# Mutating a minibinder against a ribosomal subunit interface protein

The target is the ribosomal subunit interface protein from Candidatus Andersenbacteria.

Target: MRFSLTLQHLTLSDFDRAQLDSKFQRLEKHVVPPFKLDVVLCHAMHHQNGPVVVCRLNLTQGGIVFHADREAATALSAVDAGIEALYQELQKIKQKQRRWRRGWKRIFRRE
Starting binder: QNFPFYPFANMKITREQYERLKEFFKKELKELEAEVAKAKGADAANAQATKAIAENMMQQFMEFVEKKLKSQ

Computed backbone of the complex, before any changes:
């Protein structure tokens, strides 16, 4: 999956970068072209929780932007949480569209 | 993306069906407004995006039905 990646206050190993590519390749199965994925990873300090990585995902699909914002102790875990959140939003919309189509069919189905 | 209207192209549409469609859309939009009102952060942006999809689809379909009522 093609994506832009912005790193703020952290670096990624080649191994971590390969893992990100694999995770986003799996997400690609659930998106419809044309799409654009923008990824921001930011290392932030918190006194209460210690250091965290914040993952922000913006998926543009069909002229609509879907957002996810999650944090975790590591970059890979933050990405996992972000992808799951984004996937849930995509599934919610698909389910609503199916419900709307069924409602329309019932209204116009006459003998 | 275009709503597939072709299953309805040759049907006669009653005033009752039109009013039921309006009521169905009104209920769905009210639910989406409630979701937007309680959502925060990225969830609020996503709820607004979902509402925008719904409004566009409903407007396109309502326009189709209104034209058909006038022409039949």
């Amino acid at each position: 999956m093609r994506f832009s990646l912005t790193l703020q206050h952290l670096t990624l190993s080649d191994f971590d970068r390969a893992q990100l590519d694999s995770k986003f390749q799996r997400l690609e199965k659930h998106v419809v072209p044309p799409f654009k994925l923008d990824v921001v990873l930011c290392h932030a300090m918190h006194h209460q929780n210690g250091p965290v990585v914040v993952c922000r995902l913006n998926l543009t699909q069909g002229g609509i932007v879907f957002h996810a914002d999650r944090e975790a102790a590591t970059a890979l875990s933050a990405v996992d949480a972000g992808i799951e959140a984004l996937y849930q939003e995509l599934q919610k919309i698909k389910q609503k569209q199916r419900r709307w189509r069924r409602g329309w069919k019932r209204i116009f189905r006459r003998e | 993306q275009n709503f597939p209207f072709y299953p309805f192209a040759n049907m006669k549409i009653t005033r009752e069906q039109y009013e039921r469609l309006k009521e169905f859309f009104k209920k769905e939009l009210k639910e989406l407004e409630a979701e937007v009102a309680k959502a925060k952060g990225a969830d609020a942006a996503n709820a607004q995006a979902t509402k925008a999809i719904a409004e566009n689809m409903m407007q396109q379909f309502m326009e189709f039905v209104e034209k058909k009522l006038k022409s039949q």

Structures and outcomes alike are computed, not measured: each effect comes from comparing the interface scores a structure prediction model gives to two designs, and whether any of them really binds is unknown.

1. How should a variant with p.Phe3Asn and p.Thr50Lys be ranked against the parent, here the starting binder, in binding the target? Phe3, in the binder's N-terminal loop, packs against the target's Trp104. Thr50, in the second helix, rests on the target's Ile93 and Lys96. The prediction puts the variant below the parent, which stays as it was. Neither Asn3 nor Lys50 holds a steady contact, and the binder's Glu35 loses its salt bridge with the target's Lys96. A likely reason is that Lys50 brings a positive charge towards Lys96, though the share of each mutation is unknown.

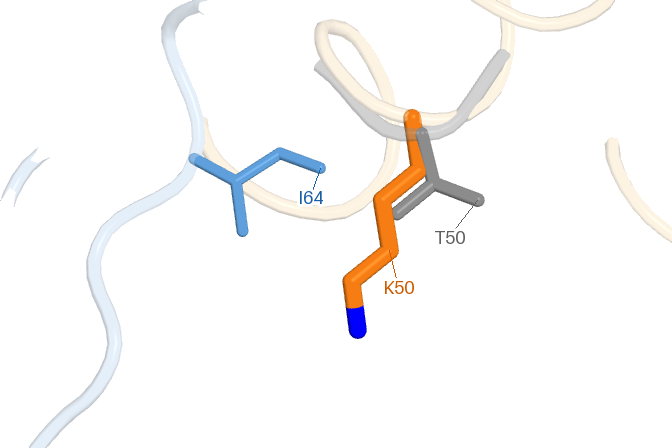
Close-up of p.Thr50Lys with the target's Ile64, the old binder laid onto the new pose; the old side chain is gray, the new one orange and the target blue. Throughout, dashed lines are the polar contacts of just the one model drawn; only those that persist from model to model count as bonds in the text.

2. What do p.Arg20Phe and p.Asn46Val do to the binder's affinity for the target? Arg20, in the first helix, lies against the target's Ile107. Asn46, in the second, packs on the target's His67 and Glu89, and its side chain hydrogen-bonds to the backbone of His67. The model expects a large loss of affinity, and the parent is kept. It finds no placement of this variant that it trusts, so there are no new contacts to read. Valine's side chain cannot form a hydrogen bond, which may be part of the trouble, but the trial does not separate the two mutations.

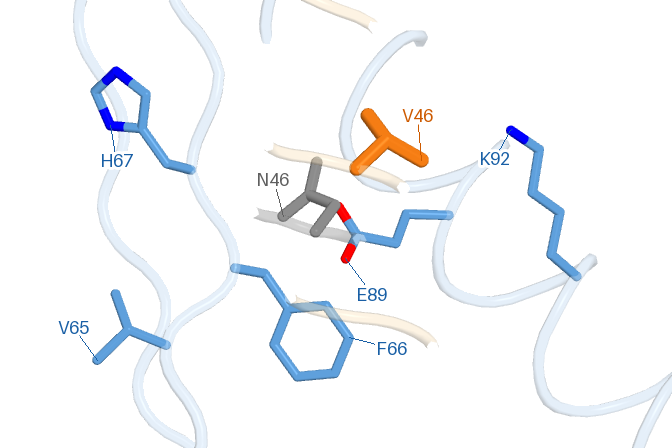
Close-up of p.Asn46Val with the target's Val65, Phe66, His67, Glu89 and Lys92.

3. Predict the consequence of p.Phe24Tyr and p.Leu32Phe for target engagement. Both positions are in the first helix. Phe24 sits among the target's Trp100, Gly103, Trp104 and Ile107, while Leu32 touches Lys96. Engagement is probably weaker, so neither mutation is carried forward. Yet Tyr24 keeps all its neighbours and adds a side-chain hydrogen bond to the backbone of the target's Arg99, and Phe32 reaches Trp100 as well as Lys96. These contacts do not explain the drop. Nearby, the binder's Arg20 loses Ile107 and its Thr50 loses Ile93, which may matter more.

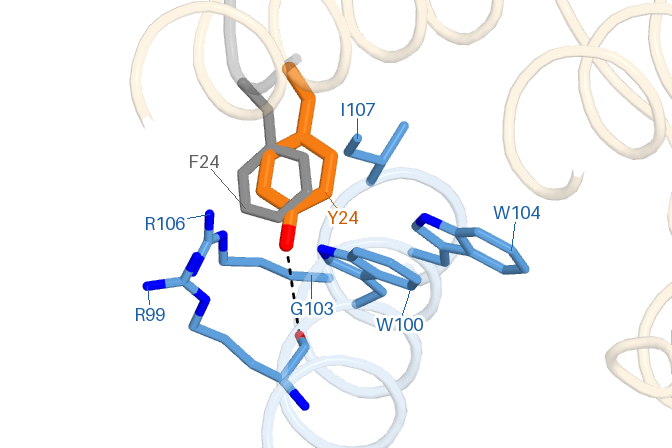
Close-up of p.Phe24Tyr with the target's Arg99, Trp100, Gly103, Trp104, Arg106 and Ile107.

4. Where does a variant with p.Phe3Pro and p.Thr50Leu rank against the parent for binding the target? Phe3 still packs on the target's Trp104, and Thr50 on Ile93 and Lys96. The variant is predicted to rank above the parent and replaces it, so Pro3 and Leu50 are carried forward. Pro3 has no steady contact, while Leu50 keeps both of its predecessor's. Elsewhere in the binder, Phe8 now meets Trp104 and Ile53 meets the target's Phe66, though Leu32 lets go of Lys96. Leucine offers more apolar surface than threonine, which plausibly suits Ile93, but the gain belongs to the pair.

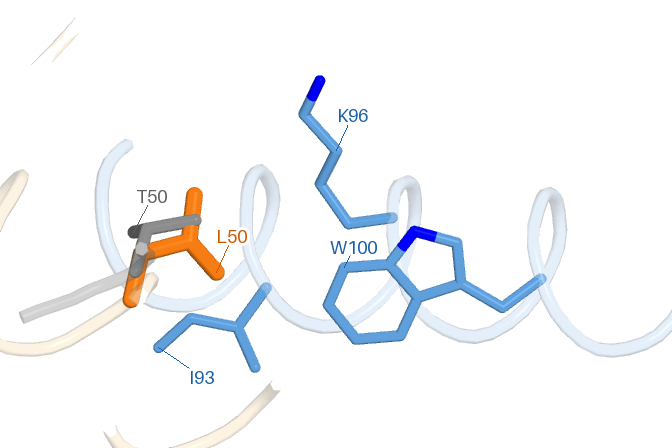
Close-up of p.Thr50Leu with the target's Ile93, Lys96 and Trp100.

5. Do p.Glu35Asp and p.Phe61Ile change the binder's affinity for the target? Glu35, in the first helix, forms a salt bridge with the target's Lys96. Phe61, late in the second, packs on Trp104 and Phe108. Nothing meaningful is expected: computed affinity holds steady, and the parent stays. Asp35 has the same charge on a shorter side chain and makes only marginal contact with Lys96. Ile61 keeps Trp104 but not Phe108. Both replacements preserve the basic character of the original, acidic or apolar, which may be why so little changes.

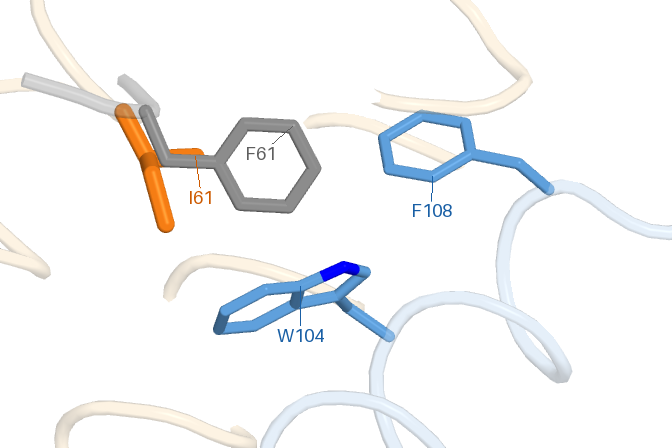
Close-up of p.Phe61Ile with the target's Trp104 and Phe108.

6. What should p.Leu21Tyr and p.Ala49Lys do to target engagement? Leu21, in the first helix, packs on the target's Ile107 and Phe108. Ala49, in the second, sits against Phe66. Engagement is probably much weaker, and the parent is unchanged. Once more the model cannot settle on a convincing pose, so the new side chains have no contacts to report. One plausible cause is Lys49, which puts a long, charged side chain where a small apolar one faced Phe66. The part played by Tyr21 remains open.

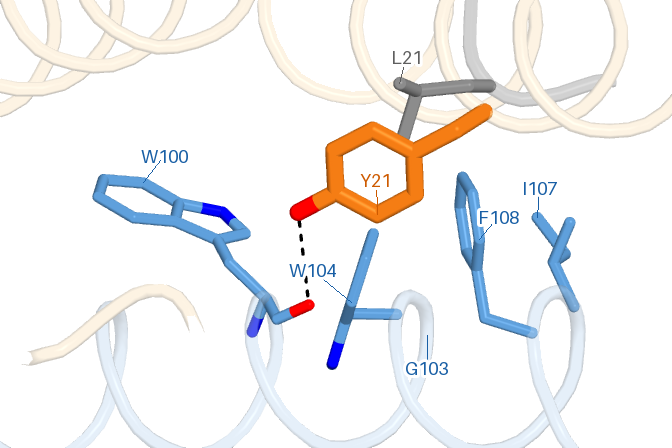
Close-up of p.Leu21Tyr with the target's Trp100, Gly103, Trp104, Ile107 and Phe108.

7. How would a variant carrying p.Met11Ile and p.Val65Leu rank beside the parent in binding the target? Met11, in the N-terminal loop, packs on the target's Phe108. Val65, near the end of the second helix, only grazes that same residue. The prediction is level with the parent, which is retained. Ile11 makes a fainter contact with Phe108 than methionine did, Leu65 is as peripheral as valine was, and the binder's Leu21 picks up Trp104. Both mutations trade one apolar side chain for another, which fits a flat result.

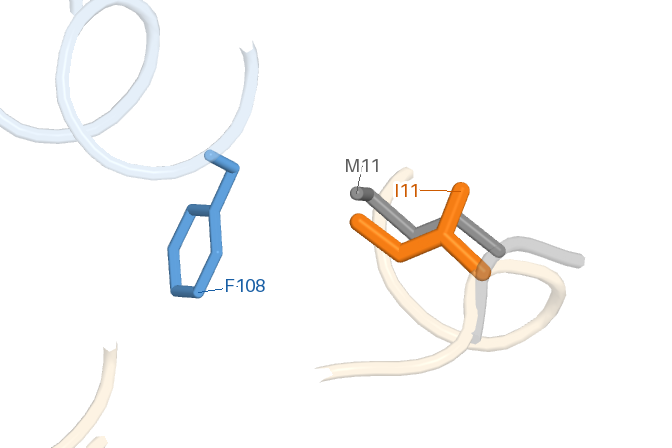
Close-up of p.Met11Ile with the target's Phe108.

8. What do p.Glu28Arg and p.Phe61Ala do to the binder's affinity for the target? Glu28, in the first helix, has a salt bridge with the target's Arg99, and also hydrogen-bonds to and packs on Trp100. Phe61 covers Trp104 and Phe108. Together they are predicted to lower affinity, and the parent stands. Arg28 still lies on Trp100 but has no salt bridge, and Ala61 has no steady contact. The binder's Leu21 and Phe24 gain Trp104, without making up the difference. Placing a positive charge near Arg99 is a likely cost, with the lost aromatic ring a possible second.

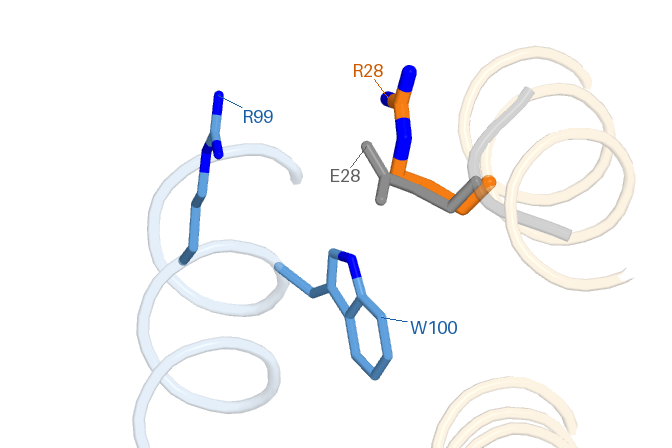
Close-up of p.Glu28Arg with the target's Arg99 and Trp100.

9. Predict what p.Ala42Glu and p.Ala52Gln do to target engagement. Both alanines are in the second helix and hardly meet the target: Ala42 brushes His67, and Ala52 brushes Ile64. Engagement is probably stronger, and this variant becomes the parent, carrying Glu42 and Gln52 forward. Glu42 packs on the target's His67 and Ala68, forms a salt bridge with Arg70 and makes a side-chain hydrogen bond to the backbone of Asp69. Gln52 now packs on Ile64. Longer side chains probably help by reaching a surface that alanine could not, though the trial does not say which counts for more.

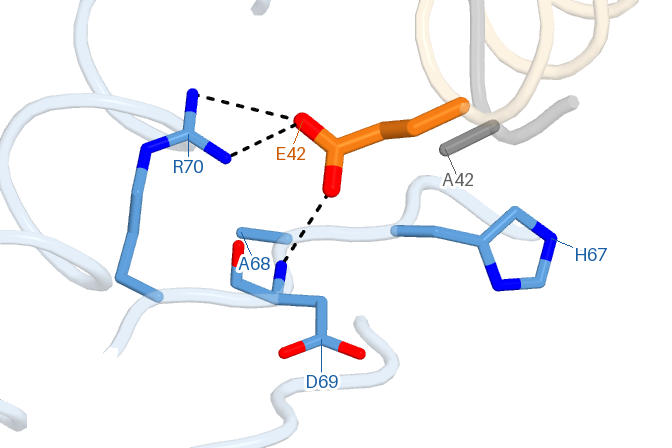
Close-up of p.Ala42Glu with the target's His67, Ala68, Asp69 and Arg70.

10. Against the parent, how should a variant with p.Ala49Arg and p.Ile53Val be ranked for binding the target? Ala49 sits on the target's Phe66; Ile53, one turn further along the second helix, packs on Ile64, Phe66 and Ile93. It is predicted to fall far below the parent, which remains. Arg49 gains a side-chain hydrogen bond to the backbone of Val65 but loses Phe66, and so does Val53. The binder's Asn46 also loses its hydrogen bond to His67. A bulky, charged arginine probably fits poorly beside Phe66, and the smaller valine may add to the loss.

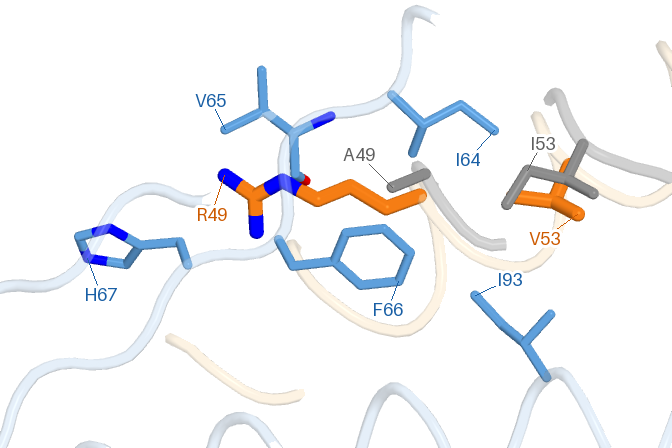
Close-up of p.Ile53Val and p.Ala49Arg with the target's Ile64, Val65, Phe66, His67 and Ile93.

11. Is the binder's affinity for the target altered by p.Glu31Tyr and p.Phe61Trp? Glu31, in the first helix, forms a salt bridge with the target's Arg99, and Phe61 packs on Trp104 and Phe108. The computed affinity falls, and the parent is kept. Tyr31 makes only slight contact with Lys96. Trp61 reaches Trp100, Arg101 and Trp104 but gives up Phe108. The binder's Glu28 gains a salt bridge with Lys96 as Glu35 loses its own. Removing a negative charge that faced Arg99 is the plainest explanation, though Trp61 cannot be cleared.

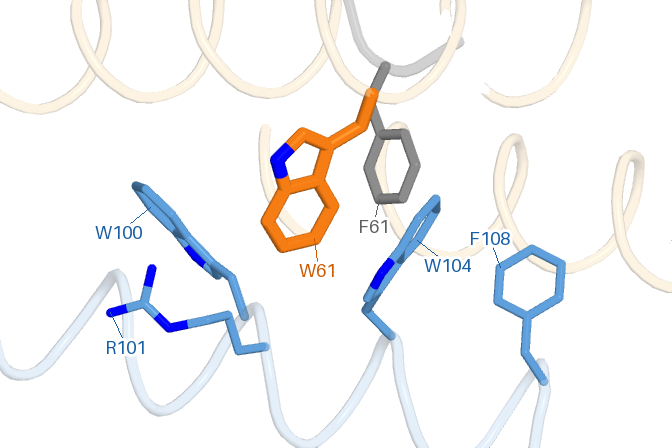
Close-up of p.Phe61Trp with the target's Trp100, Arg101, Trp104 and Phe108.

12. What consequence should p.Met11Phe and p.Ile53Lys have for target engagement? Met11 packs on the target's Phe108, and Ile53 on Ile64, Phe66 and Ile93. Engagement is probably far weaker, so the parent does not change. Phe11 finds no steady contact. Lys53 stays on Ile64 and gains a side-chain hydrogen bond to the backbone of Val65, but loses Phe66 and Ile93. The binder's Ala49 and Gln52 also lose their contacts with the target. A charged side chain in an apolar patch is the likely problem, although Phe11 may contribute.

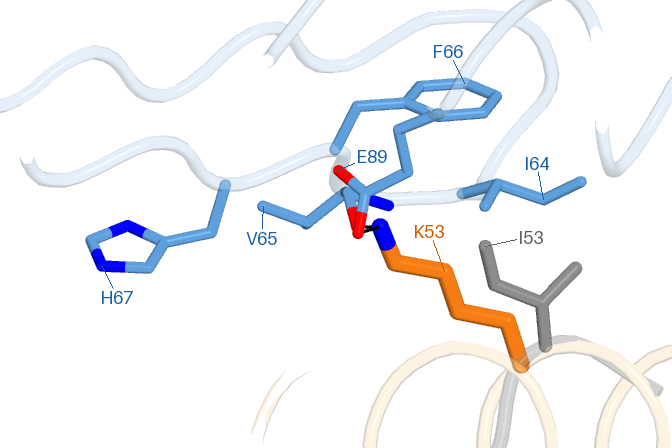
Close-up of p.Ile53Lys with the target's Ile64, Val65, Phe66, His67 and Glu89, the old binder laid onto the new pose.

13. How does a variant with p.Gln17Val and p.Phe61Ile rank against the parent in binding the target? Gln17, at the start of the first helix, packs on the target's Ile107 and Phe108, and its side chain hydrogen-bonds to the backbone of Ile107. Phe61 packs on Trp104 and Phe108. The variant is predicted to rank below the parent, which stays. Val17 touches Phe108 and Glu111, Ile61 has no steady contact, and the binder's Arg20 ends up close to the target's Arg110, a like charge. Since p.Phe61Ile looked neutral in trial 5 beside a different partner, the lost hydrogen bond of Gln17 is the likelier cause, but not a proven one.

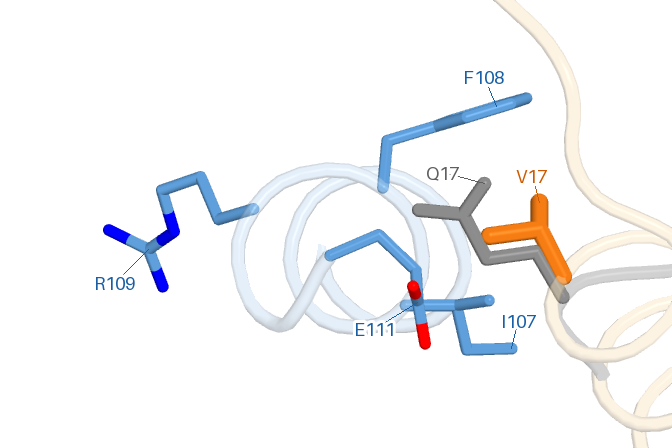
Close-up of p.Gln17Val with the target's Ile107, Phe108, Arg109 and Glu111.

14. What happens to the binder's affinity for the target with p.Phe8Tyr and p.Phe61His? Phe8, in the N-terminal loop, packs on the target's Trp104, Lys105 and Phe108; Phe61 packs on Trp104 and Phe108. Affinity is expected to hold steady, and the parent is retained. Tyr8 keeps only Phe108 and His61 only Trp104, while the binder's Phe5 gains Trp104. Both new side chains are still aromatic, which may be enough to offset the thinner contacts.

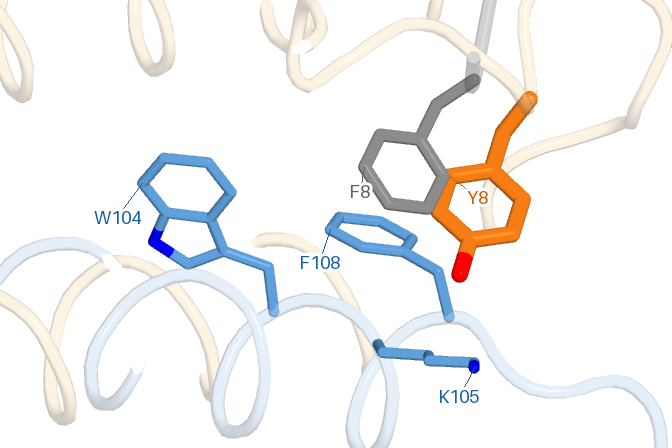
Close-up of p.Phe8Tyr with the target's Trp104, Lys105 and Phe108.

15. Predict how p.Leu50Thr and p.Gln52Ala, which restore the starting residues at both positions, affect target engagement. Leu50 packs on the target's Ile93 and Lys96, and Gln52 on Ile64. Engagement is probably much weaker, and the parent keeps Leu50 and Gln52. Thr50 touches the same two residues as leucine, while Ala52 scarcely meets Ile64. Both replacements are smaller, so the likely loss is in packing, but the trial cannot divide it between them.

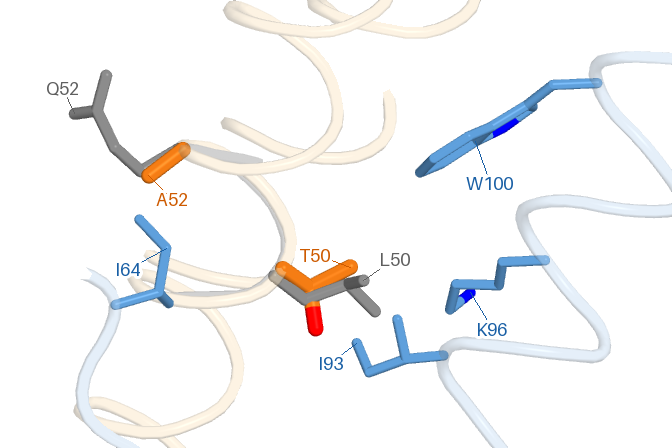
Close-up of p.Leu50Thr and p.Gln52Ala with the target's Ile64, Ile93, Lys96 and Trp100.

16. How should a variant with p.Lys30Ala and p.Glu42Leu be ranked against the parent in binding the target? Lys30, in the first helix, has no steady contact. Glu42 packs on the target's His67 and Ala68, with its salt bridge to Arg70 and hydrogen bond to the backbone of Asp69. The prediction places the variant above the parent, so Ala30 and Leu42 are carried forward. Ala30 still touches nothing steadily, and Leu42 packs on His67 and Asp69 without the polar contacts. The listed contacts do not explain the gain. One possible help is that the binder's Asp43 no longer sits close to the target's Glu89, a like charge.

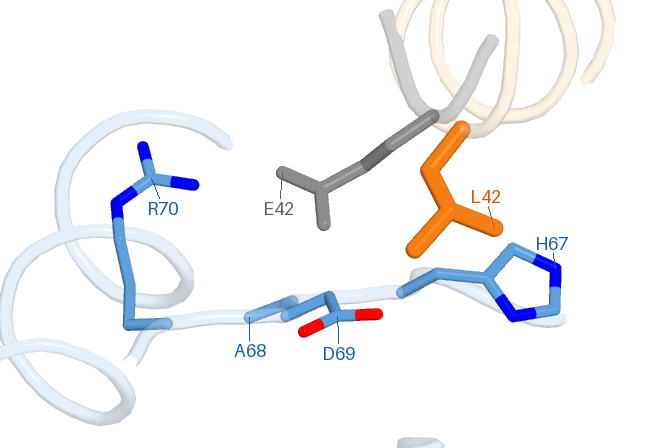
Close-up of p.Glu42Leu with the target's His67, Ala68, Asp69 and Arg70.

The last variant is the best design overall, predicted to be far better than the starting binder. It differs by Pro3, Ala30, Leu42, Leu50 and Gln52.

Final binder: QNPPFYPFANMKITREQYERLKEFFKKELAELEAEVAKAKGLDAANAQALKQIAENMMQQFMEFVEKKLKSQ

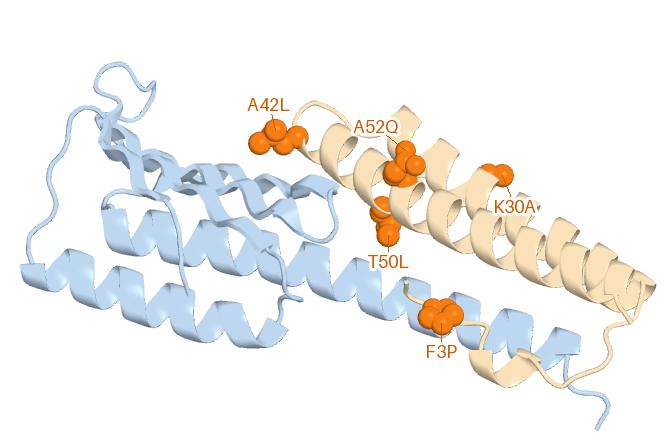
The whole final complex, with the target in pale blue, the binder in pale orange and the side chains that differ from the start as orange spheres.

What does this target want from a binder? The predictions favor a second helix that lays mostly apolar side chains over the target's Ile64, Phe66 and Ile93: isoleucine at 53, leucine at 50 and a small alanine at 49. Lysine or arginine at 49, and lysine or valine at 53, appear only in variants predicted to be far worse, though always with a partner mutation. Gln52 adds packing on Ile64, and Asn46 is worth keeping for its hydrogen bond to the backbone of His67. Position 42 accepts glutamate or leucine, both in variants that improved on their parents.

The first helix needs acidic side chains at 28 and 31, facing Arg99; at 35, where Lys96 is the partner, aspartate seems to serve as well as glutamate. Gln17 is best kept for its hydrogen bond to the backbone of Ile107, and Leu21 and Phe24 for their apolar contacts around Trp100, Ile107 and Phe108. The edge near Trp104 and Phe108 looks more forgiving: tyrosine at 8, isoleucine at 11, and isoleucine or histidine at 61 each appear in a variant level with its parent, although isoleucine at 61 also appears in a weaker one. Position 3 seems to need no contact at all.

The things to avoid are positive charge near Arg99 or Lys96, and charged side chains against Phe66. A new contact is not a promise either: several variants gained hydrogen bonds or packing and were still predicted to bind less well.